Mutations in a minibinder designed against RsmD

The target was the 16S rRNA (guanine(966)-N(2))-methyltransferase RsmD from a marine metagenome.

Target sequence: MGAIGQDLIGAHVLDLFAGSGALGLEALSRGASSVVFVERSRRALATLRANVQLLDAESRVTVIANDATSFAKSLTSGAYDLALADPPYGRGLASYLIEIFRKSEFASQLWVEHPRTDLMPEFPGLRQRKYGHTVISIVEANP

Starting binder sequence: AEEELERIEKLIEENPSRNSKIYMRNYEKLKEKYEKAKSSGDEEEYEKVKKYVPIVFEAVEAYFPAMKSRLSDLITNN

The predicted pose of the binder on its target:
Amino acid sequence: MGAIGQDLIGAHVLDLFAGSGALGLEALSRGASSVVFVERSRRALATLRANVQLLDAESRVTVIANDATSFAKSLTSGAYDLALADPPYGRGLASYLIEIFRKSEFASQLWVEHPRTDLMPEFPGLRQRKYGHTVISIVEANP
Amino acid sequence: AEEELERIEKLIEENPSRNSKIYMRNYEKLKEKYEKAKSSGDEEEYEKVKKYVPIVFEAVEAYFPAMKSRLSDLITNN
């Protein structure tokens, strides 16, 4: 109830591993105030920027051309209301991002999609929703 | 270009959402601009629009498969 009940209306959202921008752009359609996208791939950045333009979202968006975990390491506590991440599979990036979040708590919540086979730390602030082979890990910042 | 325009329309129609309405509006503007440039004899404008169409196709094609993720479901439906 509480962990998933994050209200997007007015939220400052961070979309790590942005790809095409679908996650952050849907958050804007649901009432988010702003989205910062982080994406490293030149090709993905081109599609992301095109989608921001096609959805008339430029005034609410910042695009950062950077590595997602490097960018996350630079963040201070409480920088965002919600951080979203759908990292590529098979590289341990989901668990690595969660460890970064445990140290800096750069958002009120972090939502990470990853395969069931990822090795994840266990700690009281981690909640998971399982959908077959896919898991959504939800991490709350400690107040 | 005509093939990509048809594919863009189908992708948007197959994936109705709040953002799909915005995509459709801007797709229709792009389609009109393409058809006008093609028929006008303005070769420079025609080549400019023709070059832009595949960029739009790639962006839209990348958008909607990403919307099938479970994380996307949490954002949109809970």
């Amino acid at each position: 109830m509480g962990a998933i009940g994050q209200d997007l209306i007015g939220a400052h959202v961070l979309d790590l591993f942005a790809g095409s921008g679908a996650l952050g752009l849907e958050a804007l359609s649901r009432g988010a105030s702003s989205v910062v996208f982080v994406e490293r791939s030149r090709r993905a950045l081109a599609t992301l920027r095109a989608n921001v333009q096609l959805l008339d979202a430029e005034s609410r968006v910042t695009v950062i051309a950077n590595d997602a975990t490097s960018f996350a390491k630079s963040l201070t506590s409480g920088a965002y209301d919600l951080a979203l991440a759908d990292p590529p599979y098979g590289r341990g990036l989901a668990s690595y991002l969660i460890e970064i979040f445990r140290k800096s708590e750069f958002a009120s919540q972090l939502w990470v999609e990853h395969p069931r086979t990822d090795l994840m730390p266990e700690f009281p602030g981690l909640r998971q929703r399982k959908y077959g082979h896919t898991v959504i890990s939800i991490v709350e910042a400690n107040p | 270009a005509e093939e990509e325009l048809e594919r863009i329309e189908k992708l948007i129609e197959e994936n109705p959402s709040r953002n799909s309405k915005i995509y459709m509006r801007n797709y229709e503007k792009l389609k009109e601009k393409y058809e006008k440039a093609k028929s006008s004899g303005d070769e420079e404008e025609y080549e400019k629009v023709k070059k832009y169409v595949p960029i739009v196709f790639e962006a839209v094609e990348a958008y909607f498969p990403a919307m099938k993720s479970r994380l996307s479901d949490l954002i949109t439906n809970n």

All structures and changes in binding described here were computed by a model that assessed predicted interfaces, and none was measured.

In round 1, the binder mutations I55L and Y63H ranked far worse than the starting design. Y63, in the third helix, had packed against target A22, L25, E26, N51 and L55 and hydrogen-bonded to E26, whereas I55 only grazed target A50. The smaller, more polar histidine may have filled the tyrosine's site poorly, but the variant could not be placed reliably.

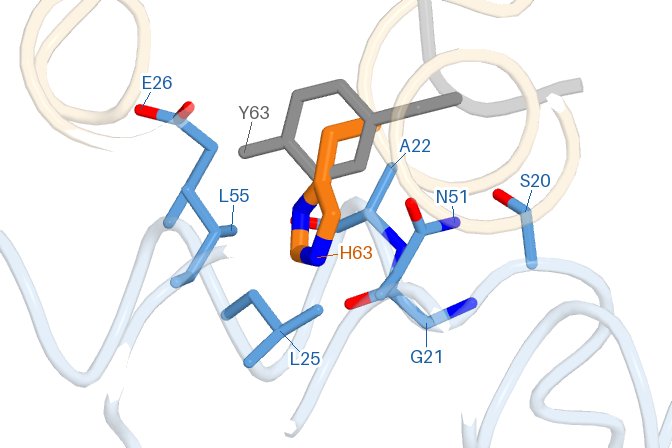
Y63H overlaid on the earlier pose near target A22, L25, E26 and N51, with the old side chain gray, the new one orange and target residues blue. Dashes in these pictures mark polar contacts in a single prediction; some don't hold up in repeat predictions, and the text doesn't count them.

Round 2 combined N26Y, A66M and N78V and came out far behind in the prediction, with no dependable pose. N26, in the second helix, had hydrogen-bonded to target D56 and the L54 backbone, A66 lay near target S20 and A22, and N78 rested on target I4. Added bulk at 26 or 66 may have crowded the interface.

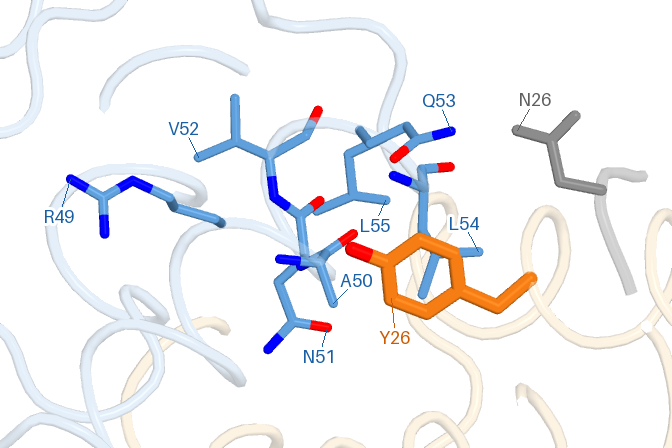
N26Y overlaid on the earlier pose near target Q53, L54 and L55.

With I22M, S69E and L74I, the round 3 variant was much less likely to bind, by the model. I22 had packed on target L55, and L74, in the fourth helix, on target W111 and I136. The new placement was uncertain, but S69 had been near target D86 and E113, which could repel a glutamate.

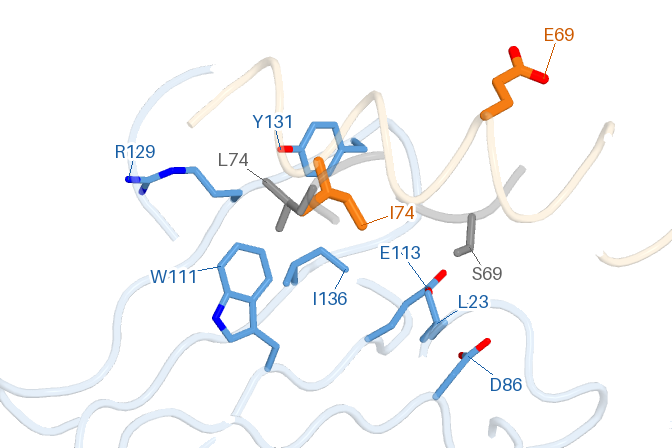
L74I and S69E with target D86, W111, E113 and I136.

Round 4, N19Q with I75E, was predicted to bind far more weakly and gave no trustworthy pose. The binder's loop residue N19 had hydrogen-bonded to target E26 and the L25 backbone. I75 had packed among target L23, E26, A27 and L84, where a carboxylate would probably lose water and face a like charge.

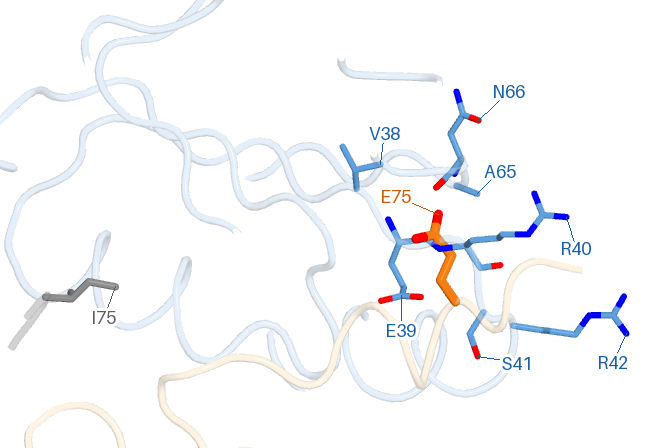
I75E overlaid on the earlier pose, with target V38, E39, R40 and S41 drawn.

Y23M and R70L ranked far worse in round 5. Y23 had covered target L54 and L55 and hydrogen-bonded to N51, while R70 lay against target Y131, T134 and I136. Without a reliable pose, the loss could not be traced to either mutation.

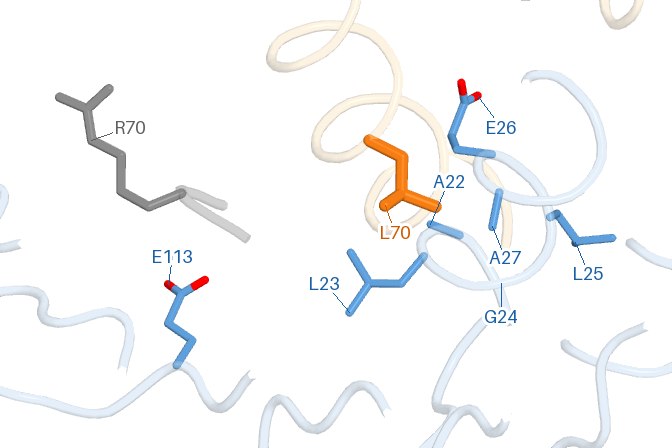
R70L overlaid on the earlier pose near target L23, E26 and E113.

Round 6 introduced E4Q, R70P, L74F and N78Q, which came out ahead in the prediction and gave the best design so far. P70 gave up arginine's backbone hydrogen bond to target E113 but packed on E113, Y131 and T134, and proline often suits the start of a helix. F74 kept target W111 and exchanged I136 for I4 and I138, so its ring may have covered this hydrophobic surface well. Q78 only brushed the target's N-terminus, and position 4 made no lasting contact before or after. No mutation could be credited alone.

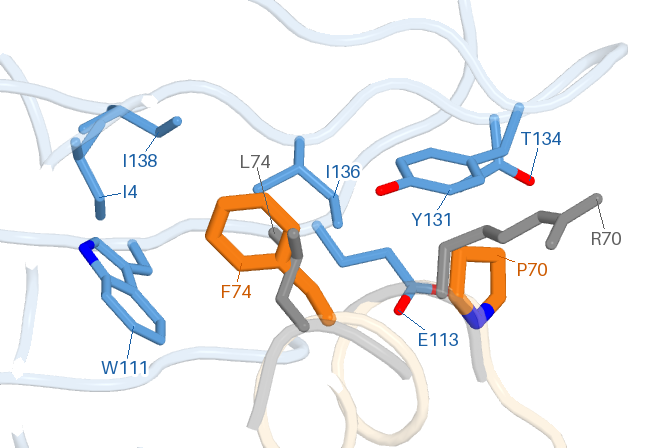
L74F and R70P with target I4, W111, E113, Y131 and I138.

In round 7, A59I and T76Y left the binder far less likely to bind, by the model. A59 had packed on target T47 with a backbone hydrogen bond to N51, but isoleucine packed on A50 instead. Y76 kept only the backbone bond to target R30. The binder's R25 also lost its salt bridge to target D56, and N26 its bond to the L54 backbone, suggesting that the added bulk had shifted the binder.

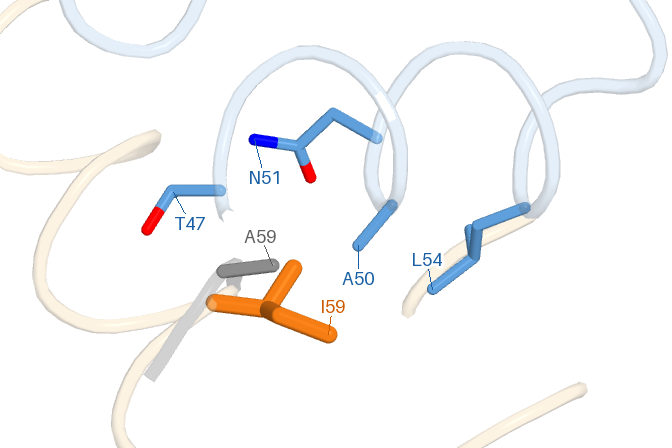
A59I with target T47, A50 and N51.

The round 8 pair, A62S and L71V, ranked worse. S62 preserved the backbone hydrogen bond to target S20. V71 still touched target L23, E113 and I136 but lost W111 and the backbone bond to E113, while binder F74 and I75 also lost packing. Valine, shorter and less suited to a helix, was the likelier cause.

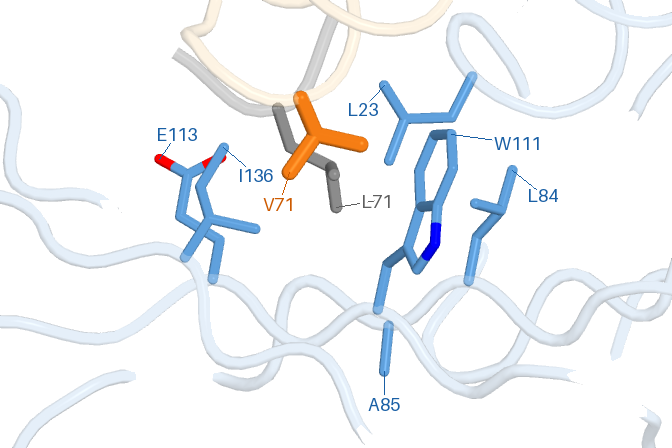
L71V with target L23, W111, E113 and I136.

I22A and Q78L were predicted to weaken binding in round 9. L78 gained packing on target I4 and L8, but A22, in the binder's second helix, hardly reached target L55, and binder Y63 lost that leucine too. The new contacts at the binder's tip apparently did not make up for the thinner cover on L55.

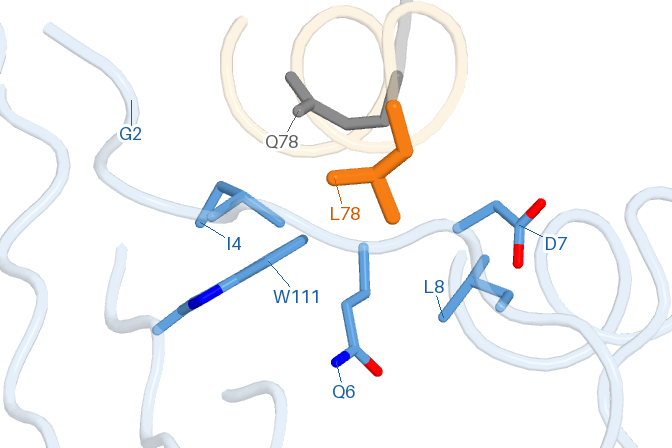
Q78L with target I4, L8 and W111.

Round 10, Y23F with Y27L, ranked better, and both mutations were carried forward. F23 lost the hydrogen bond to target N51 but packed on N51, L54 and L55, a largely nonpolar patch that may suit a plain ring. Neither residue at 27 contacted the target steadily, so the contacts did not explain any part it played. Binder E58 gained packing on target R43.

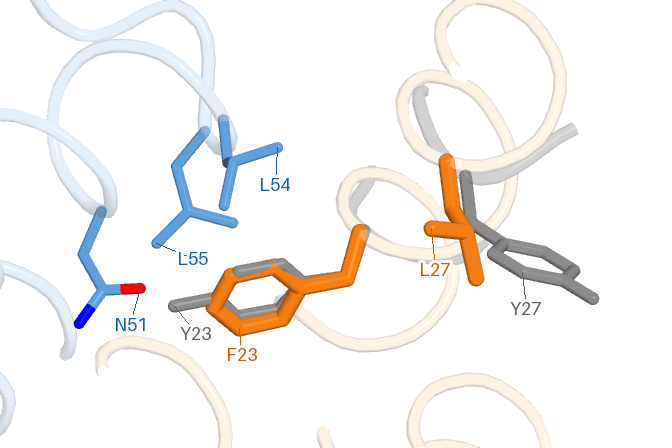
Y23F and Y27L with target N51, L54 and L55.

Y63F, A66G and P70Q fell far behind in the prediction in round 11, and the pose was uncertain. They removed the hydroxyl that had bonded to target E26, a methyl near target S20 and A22, and the proline against target Y131. Added backbone flexibility at 66 and 70 may have mattered as much as the lost bond.

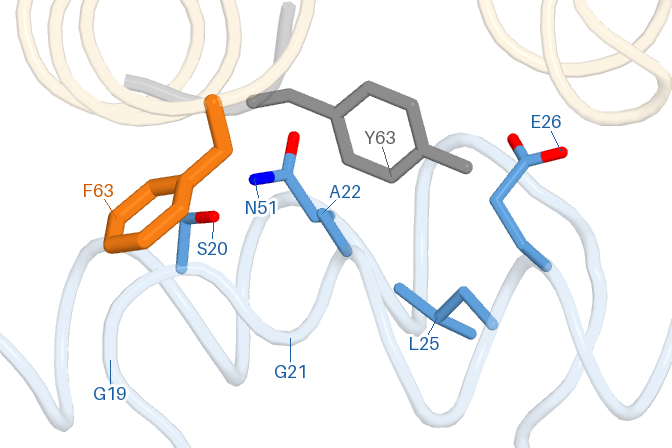
Y63F overlaid on the earlier pose near target A22, L25, E26 and N51.

In round 12, N19Q, N26G and T76A were predicted to tighten binding, giving a new best design so far. Q19 packed on target S29 and L55 without asparagine's hydrogen bonds, G26 gave up the bonds to target L54 and D56, and A76 retained the backbone bond to target R30. Binder Y63 lost its contact with target E26, while Y52 and I55 gained packing on target A50 and A46. The binder may have settled differently, with packing replacing polar contacts. The presence of N19Q here also pointed to I75E as the problem in round 4, although the background differed.

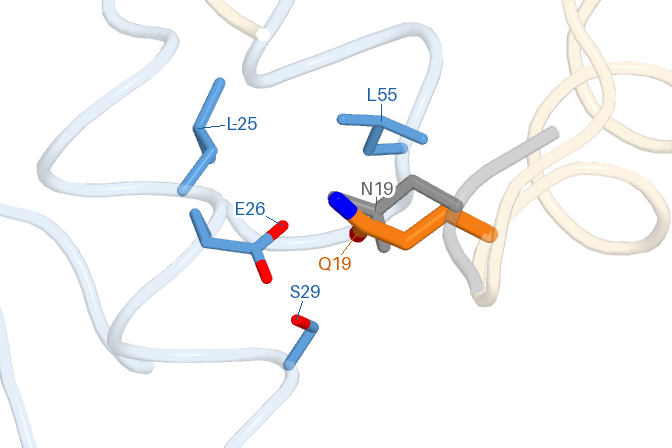
N19Q with target L25, E26, S29 and L55.

Round 13 tested A62G, S69G and S72G, which ranked about level with the best design so far and were not kept. The original residues only skimmed the target, at S20, L23, E26 and E113, so their side chains probably contributed little.

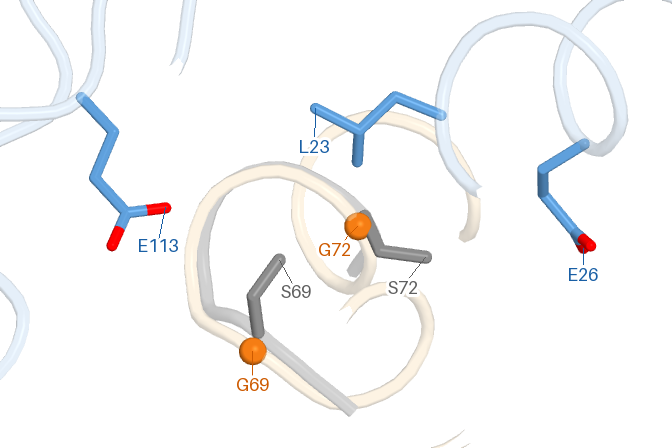
S72G and S69G with target L23, E26 and E113.

By the model, L27V, P70D and I75L made binding less likely in round 14. D70 hydrogen-bonded to target T134 but placed a negative charge beside E113, a plausible penalty. L75 traded target L23 and L84 for L8 and A27, which may have been a poorer fit. Position 27 still only grazed target L54.

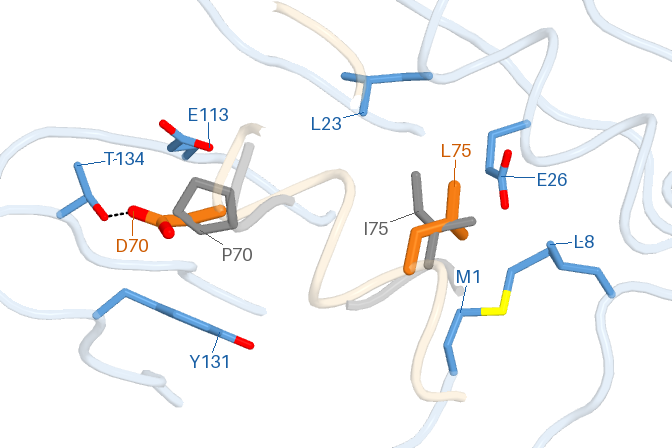
I75L and P70D with target L8, L23, E113 and T134.

The round 15 variant, carrying A59N, Y63N and L71D, ranked far worse and could not be positioned with confidence. Three packing residues had become polar. Aspartate at 71 seemed especially ill suited to a site lined by target L23, W111, I136 and the acidic E113.

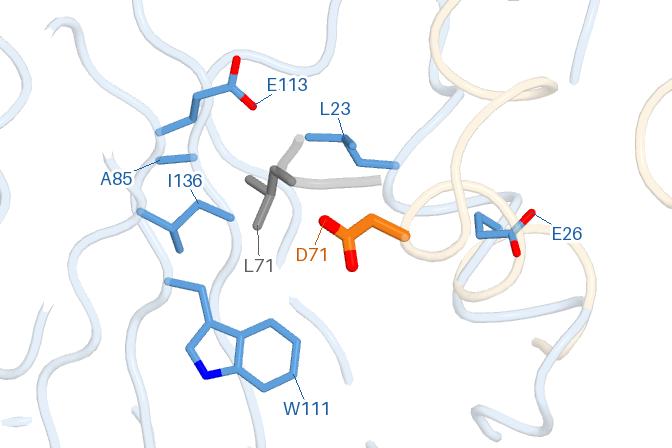
L71D overlaid on the earlier pose near target L23, W111, E113 and I136.

L27A, L71K and I75M came out far behind in the prediction in round 16, again without a reliable pose. Lysine might have paired with target E113, but it would also have put a charge against L23, W111 and I136. Together with the valine and aspartate variants, this suggested that position 71 needed leucine's nonpolar bulk, though the other mutations could have contributed.

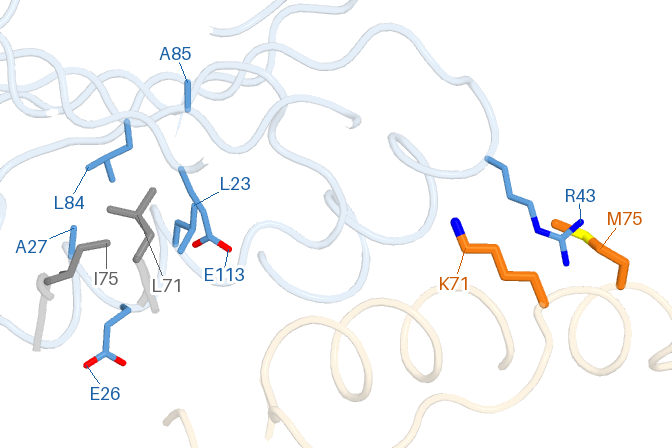
L71K and I75M overlaid on the earlier pose near target L23, E26, L84 and E113.

Much weaker binding was predicted in round 17 for V60K, S72R, F74W and A76E. Charges replaced small residues near target N51 and L54 (position 60), L23 and E26 (72), and R30 (76), while the ring against target W111 grew. Crowding or buried charge was plausible, but the uncertain pose left the cause open.

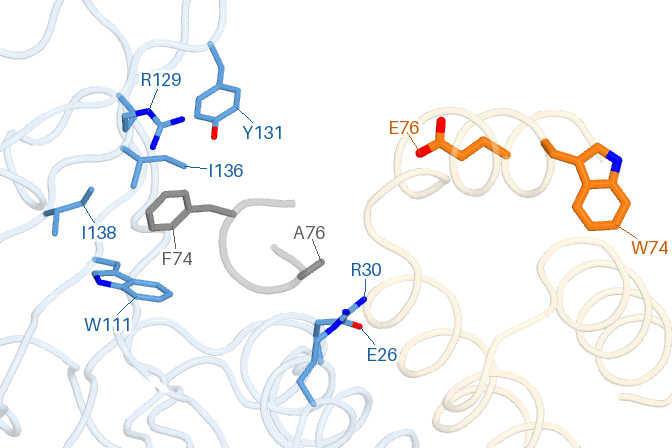
F74W and A76E with target R30, W111, R129 and I138.

Round 18, F23Y with E58F, ranked worse. Y23 regained its hydrogen bond to target N51, but F58 lost the salt bridge to target R43 and made only slight contact with T47. The missing charge pair may explain the decline, although tyrosine at 23 had also been on the lower-ranked side in round 10.

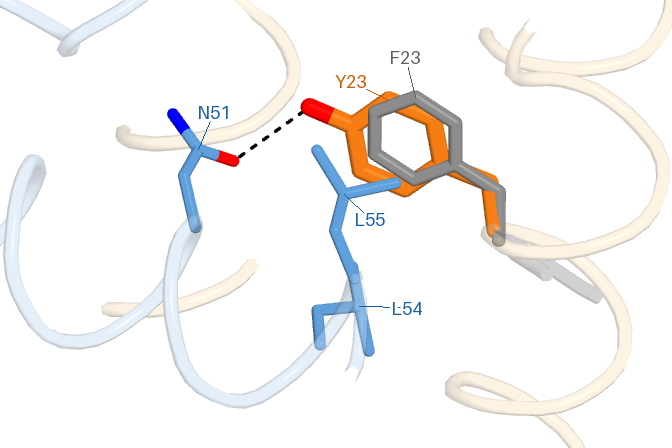
F23Y with target N51, L54 and L55.

In round 19, Y52E and F74L left predicted binding essentially unchanged and were not adopted. E52 lost tyrosine's packing on target A50 and its hydrogen bond to Q53. L74 kept target W111 and reached I4, but left R129, I136 and I138, while binder P70 picked up I136. Neither aromatic ring therefore appeared essential.

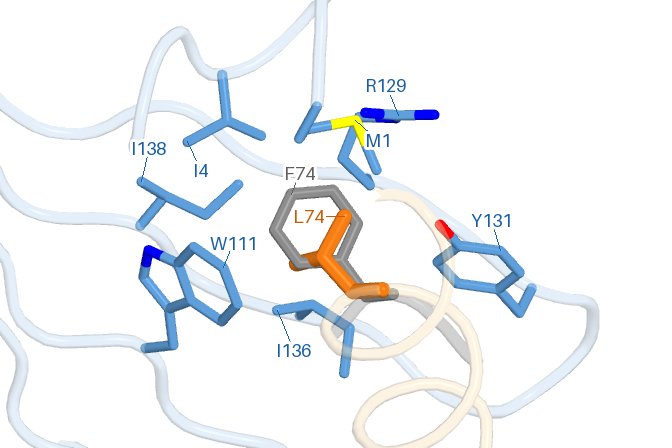
F74L with target I4, W111, I136 and I138.

The best design overall came from round 12 and carried E4Q, N19Q, Y23F, N26G, Y27L, R70P, L74F, T76A and N78Q. It ranked far better than the starting design, with a confidently predicted interface.

Final binder sequence: AEEQLERIEKLIEENPSRQSKIFMRGLEKLKEKYEKAKSSGDEEEYEKVKKYVPIVFEAVEAYFPAMKSPLSDFIANQ

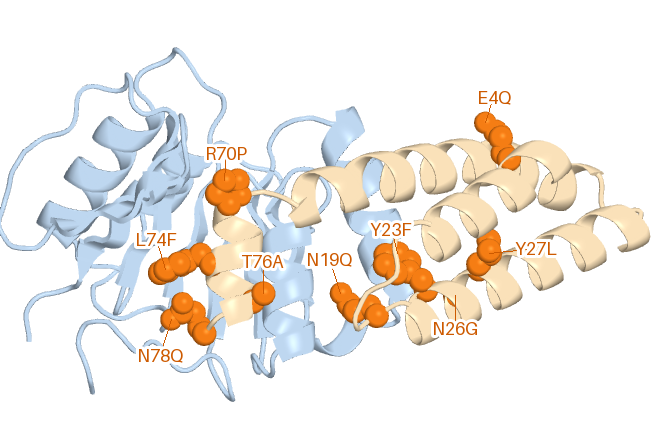
The final complex, with the target pale blue, the binder pale orange and side chains that differ from the start shown as orange spheres.

Overall, the predictions favored nonpolar packing on two target surfaces, with the caveat that mutations were always tested in groups. On the helical face, binder I22 and F23 covered target L55, with F23 also on L54, and Y63 lay across target A22, L25, N51 and L55. A small residue at 59 fitted against target T47, and an acidic one at 58 paired with target R43. On the surface formed by target L23, L84, W111 and I136, the preferred binder residues were leucine at 71, isoleucine at 75 and phenylalanine or leucine at 74, with proline at 70 against target Y131. Several hydrogen bonds, including those from binder positions 19, 23 and 26, appeared dispensable. The predictions disfavored variants that replaced Y63, shortened I22 or L71, put charge at 71 or 75, brought acidic residues near target E113, or added bulk at 26, 59, 66 or 76.